Mutations in a minibinder against S-adenosylmethionine decarboxylase proenzyme

The target was S-adenosylmethionine decarboxylase proenzyme from Pseudomonadota.

Target sequence: MERAATPGRTEFPDSEPHDEQGEAASTDWVDAALTPDSQDTGETESLDFFIEKDGQVYAGTHLIIDLWQASRLDDPEHIETSLIRAAEEAGATVLSSDFHIFTPNNGVSGVVVLAESHISIHTWPERSFAALDVFMCGEAEPMKTIPRFKEAFAPKQVTLQEIKRGLHV

Starting binder sequence: QELEFPPAAGPVRSTRVIFDDDTMYEIRRDGNRYTITAPDGDAADSWEDIPEEAKAAILAAARQLQ

All structures and outcomes here were computed, not measured, and real binding may differ.

Taken on its own, histidine in place of the binder's Val17 was predicted to disfavor binding strongly. Val17, in the first strand, had packed against target Gln157, whereas the mutant could not be placed reliably. A larger, polar ring may fit poorly there. The starting design remained the reference, the best design so far.

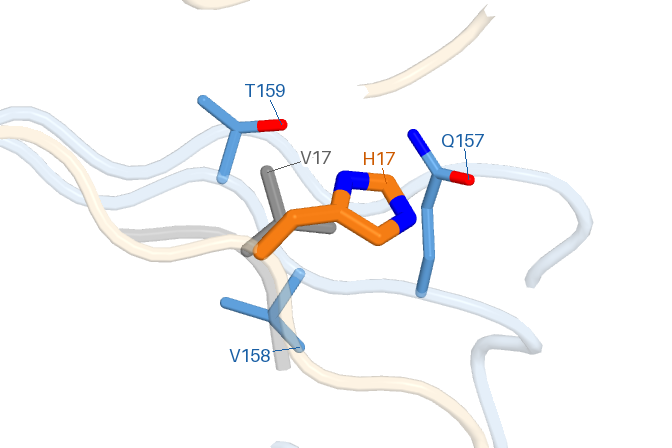
Histidine (orange) in place of Val17 (gray), with target Gln157, Val158 and Thr159 (blue). Only one of the repeated predictions is pictured each time, with dashes for its possible hydrogen bonds; some don't hold up in repeat predictions, and the text doesn't count them.

The predicted outcome of methionine in place of Arg16 was no real change in binding. Methionine kept this strand position's backbone hydrogen bond and packing with target Leu160, and traded a salt bridge to target Glu162 for packing on target Met143. The nonpolar contact may have offset the lost charge pair. The mutation was not kept.

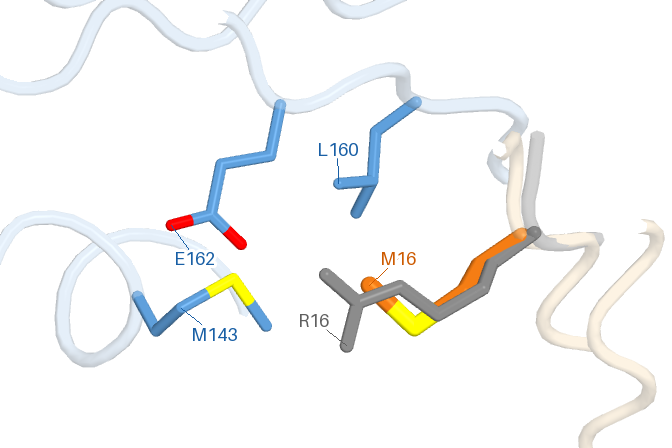
Methionine in place of Arg16, with target Met143, Leu160 and Glu162.

Where glycine was put in place of Val12, predicted affinity climbed. Neither loop residue held a steady target contact, but the binder shifted, bringing its Phe5 against target Met143, Ile146 and Leu160. Binder Arg16 lost its salt bridge, and binder Gln64 its hydrogen bond to target Asp66. A more flexible loop may have let Phe5 reach this hydrophobic patch. This design became the reference.

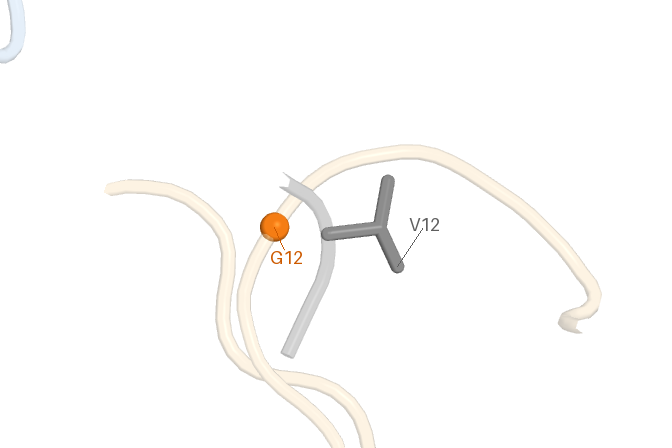
Glycine in place of Val12.

Modelled binding, given aspartate in place of Phe19, tyrosine in place of Asp22 and glutamine in place of Ala57, dropped sharply. Target Lys150 had engaged both the binder's Phe19 backbone and its Asp22 carboxylate, while Ala57 in the binder's helix had grazed target Gln157. No dependable complex emerged, and no single mutation could be blamed. All were discarded.

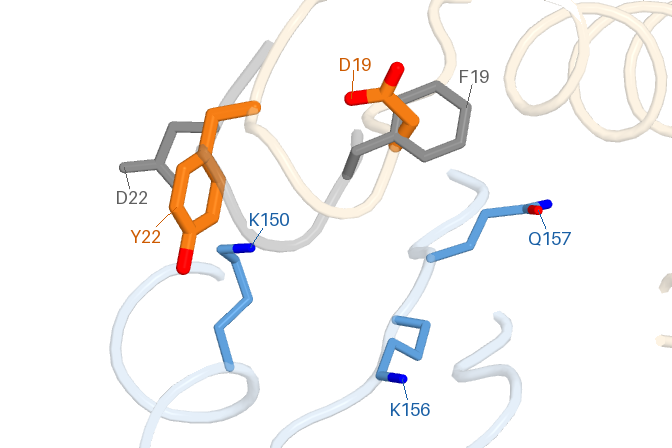
Aspartate in place of Phe19 and tyrosine in place of Asp22, with target Lys150, Lys156 and Gln157.

Taken together, tyrosine in place of Phe5, arginine in place of Pro11 and tyrosine in place of Asp30 were predicted to disfavor binding. Binder Tyr5 left the hydrophobic patch and Ile18 stopped packing on target Val158, although the binder's Arg16 regained its salt bridge. Positions 11 and 30 had no lasting contacts. The patch may disfavor a hydroxyl, but this step did not isolate that effect. The reference stood.

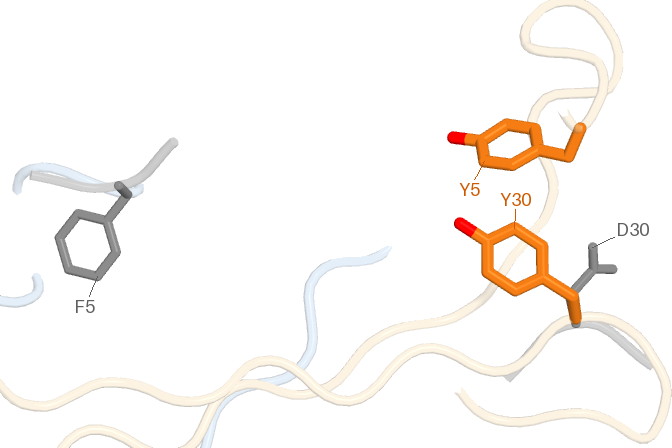
Tyrosines in place of Phe5 and Asp30.

The computed outcome of isoleucine in place of Thr15 was a gain in binding. This first-strand position gave up a hydrogen bond to target Gln161 but still packed against it in a shifted pose. Nonpolar bulk that suits a strand was perhaps worth more than the hydroxyl. The mutation was carried forward.

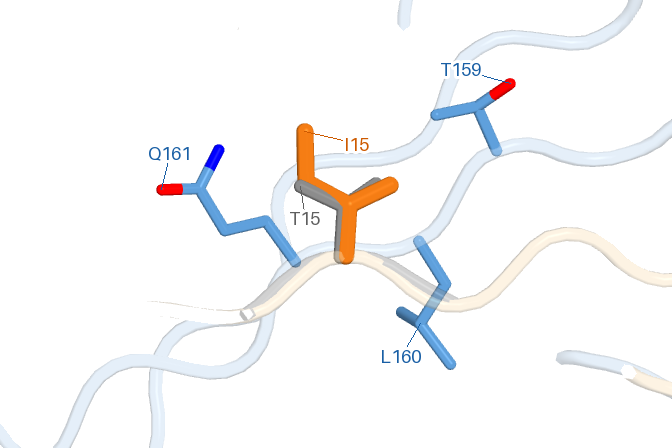
Isoleucine in place of Thr15, with target Thr159, Leu160 and Gln161.

With asparagine in place of Asp22, aspartate in place of Asn32 and glutamate in place of Arg33, expected affinity climbed. In the binder's second strand, Asn22 hydrogen-bonded to target Lys150, replacing the salt bridge. Position 32 stayed out of steady contact, and position 33 lost glancing contacts with target Thr6 and Arg9. Binder Leu3 settled against target Pro147. The credit could not be divided, and all three mutations entered the reference.

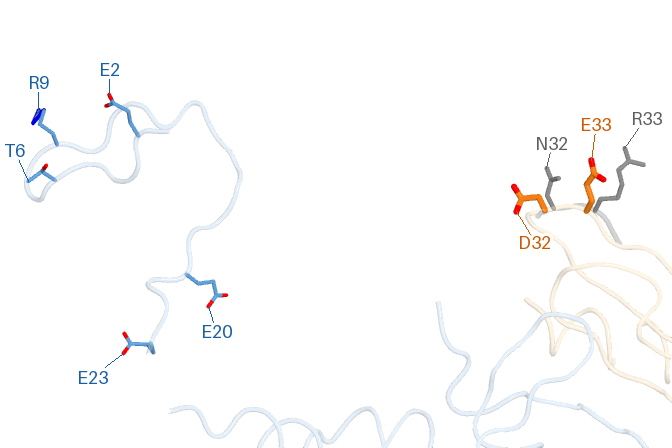
Aspartate in place of Asn32 and glutamate in place of Arg33, with target Glu2, Thr6, Arg9, Glu20 and Glu23.

Predicted binding, given isoleucine in place of Ala8, stayed level. The pose shifted, but neither loop residue engaged the target consistently, so the added bulk apparently found no partner. Alanine was retained.

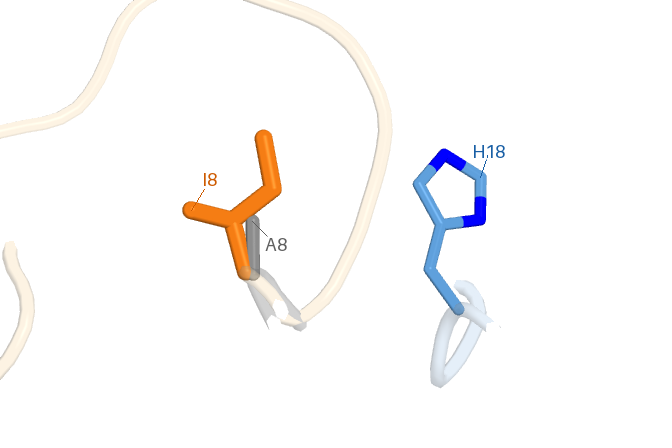
Isoleucine in place of Ala8, with target His18.

On its own, valine in place of Arg16 was predicted to disfavor binding. The backbone hydrogen bond to target Leu160 survived, but packing on that residue was lost, as was the salt bridge to target Glu162, which the reference had by then recovered. Since methionine had been tolerated earlier, reach may matter more here than charge. Arginine stayed.

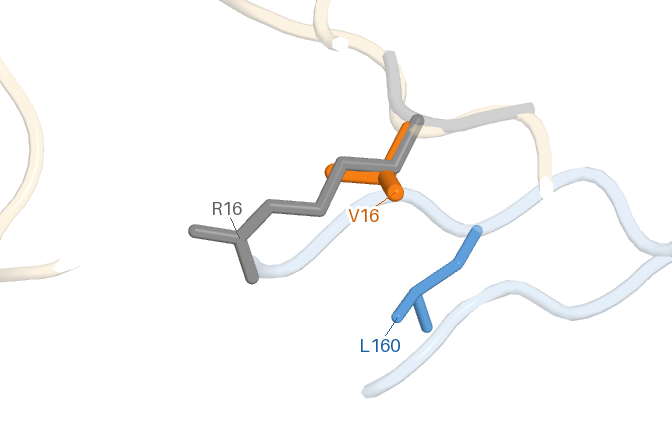
Valine in place of Arg16, with target Leu160.

The modelled outcome of glutamate in place of Arg16, tryptophan in place of Phe19 and threonine in place of Ala57 was a large loss of binding. No credible bound arrangement was found. Glutamate may have repelled target Glu162, or the larger residues at binder positions 19 and 57 may have crowded target Gln157, which both originals had touched. None was kept.

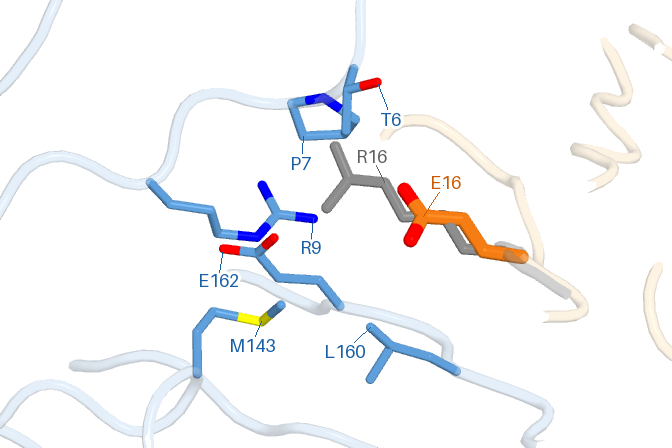
Glutamate in place of Arg16, with target residues including Met143, Leu160 and Glu162.

Where glutamate stood in place of Asn22, predicted affinity fell steeply. A salt bridge to target Lys150 replaced the hydrogen bond, but the binder adopted a different pose. Earlier references had carried aspartate here, so the extra length seemed a likelier cause than charge alone. Asparagine was retained.

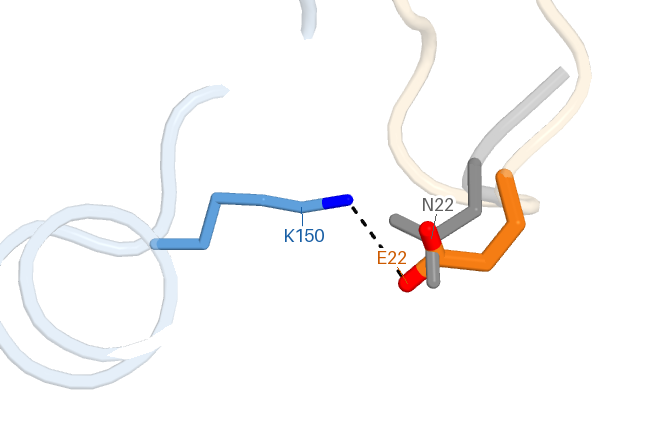
Glutamate in place of Asn22, with target Lys150.

Computed binding, given valine in place of Arg16, proline in place of Asp20 and serine in place of Thr23, dropped. Proline, lacking both an amide hydrogen and a charge, still packed on target Lys156 but lost the loop's backbone hydrogen bond and salt bridge to it. Valine, already unfavorable alone, gave up the pairing with target Glu162, and position 23 had no stable contact. New packing of binder Tyr34 on target Phe12 did not compensate, and the reference stood.

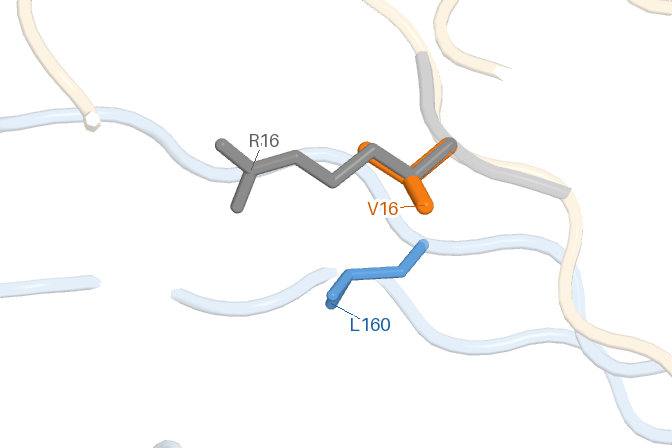
Valine in place of Arg16, with target Leu160.

Taken together, glutamine in place of Ile15, valine in place of Arg16 and leucine in place of Ile18 were predicted to disfavor binding strongly. The binder sat differently, though its strand kept backbone bonds to target Val158 and Leu160. Glutamine added a hydrogen bond to target Gln161, valine lost the salt bridge, and leucine packed on target Lys150 instead of Val158. Backbone pairing alone seemed insufficient to hold the pose. The set was discarded.

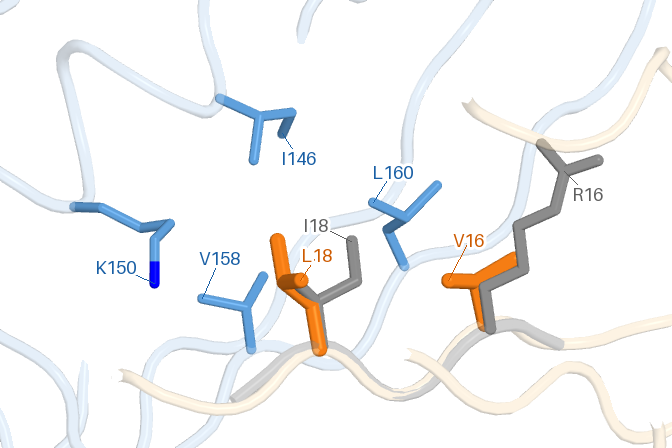
Leucine in place of Ile18 and valine in place of Arg16, with target Ile146, Lys150, Val158 and Leu160.

The expected outcome of isoleucine in place of Ala44 was essentially unchanged binding. This loop position made no persistent target contact with either side chain, which probably explained its tolerance. The mutation was not adopted.

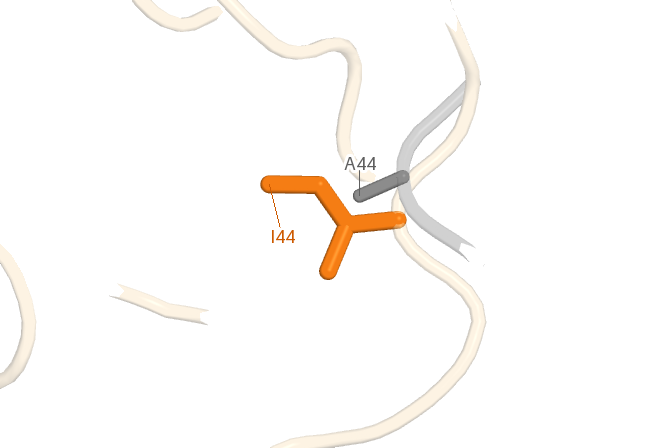
Isoleucine in place of Ala44.

With serine in place of Ala9 and proline in place of Arg13, predicted affinity climbed. In the binder, Ser9 made no steady contact, Pro13 only brushed target Gln161, and Arg16 stopped packing on target Leu160. These contacts did not explain the gain, though proline may have stiffened the loop leading into the first strand. Both mutations joined the reference.

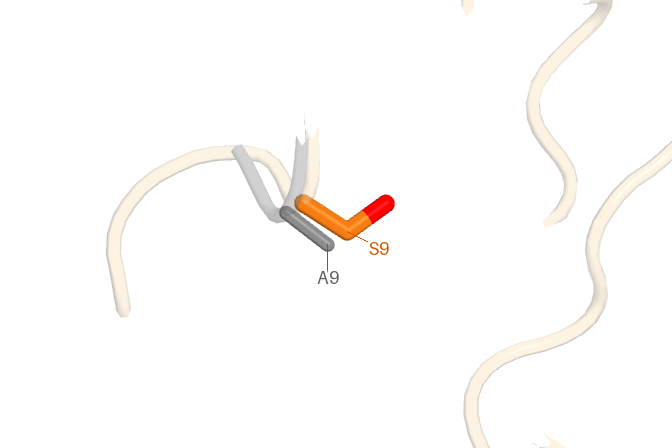
Serine in place of Ala9.

Modelled binding, given proline in place of Ala57, stayed level. A marginal contact with target Gln157 became fuller packing, perhaps offset by the strain proline imposes on a helix. The reference was unchanged.

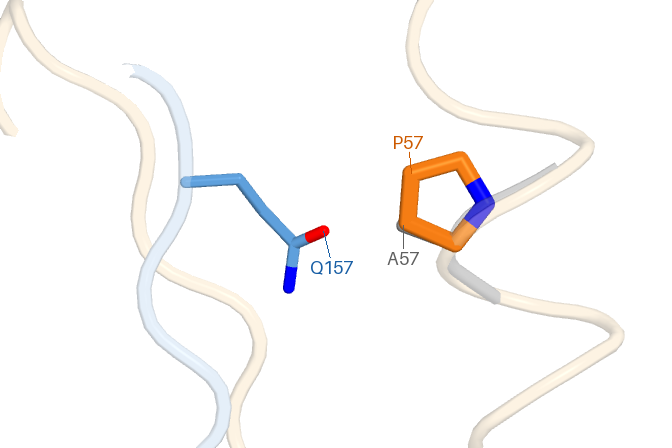
Proline in place of Ala57, with target Gln157.

The best design overall carried Ser9, Gly12, Pro13, Ile15, Asn22, Asp32 and Glu33. It was predicted to bind far better than the starting design, with a confidently modelled interface.

Final binder sequence: QELEFPPASGPGPSIRVIFDDNTMYEIRRDGDEYTITAPDGDAADSWEDIPEEAKAAILAAARQLQ

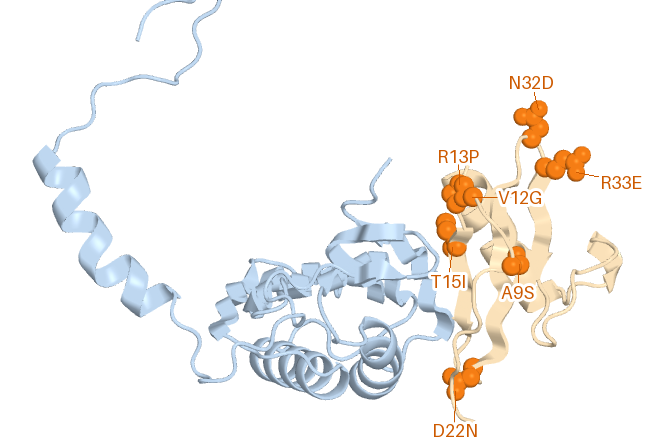
The final complex, with the target pale blue, the binder pale orange and the mutated side chains as orange spheres.

The predictions favored a binder whose backbone at positions 16, 18 and 20 paired with target Leu160, Val158 and Lys156. Along that stretch they favored isoleucine at 15 against target Gln161, a long side chain at 16, valine at 17 and phenylalanine at 19 against target Gln157, isoleucine at 18 against target Val158, and aspartate at 20 beside target Lys156. Binder Leu3 and Phe5 covered the target's hydrophobic patch around Ile146, and a short polar residue at 22 met target Lys150. Loop mutations outside these contacts also helped. The predictions argued against histidine at 17, valine at 16 and glutamate at 22 and, less certainly because they were tested only in combinations, against replacing the binder's Phe5, Ile18, Phe19 or Asp20.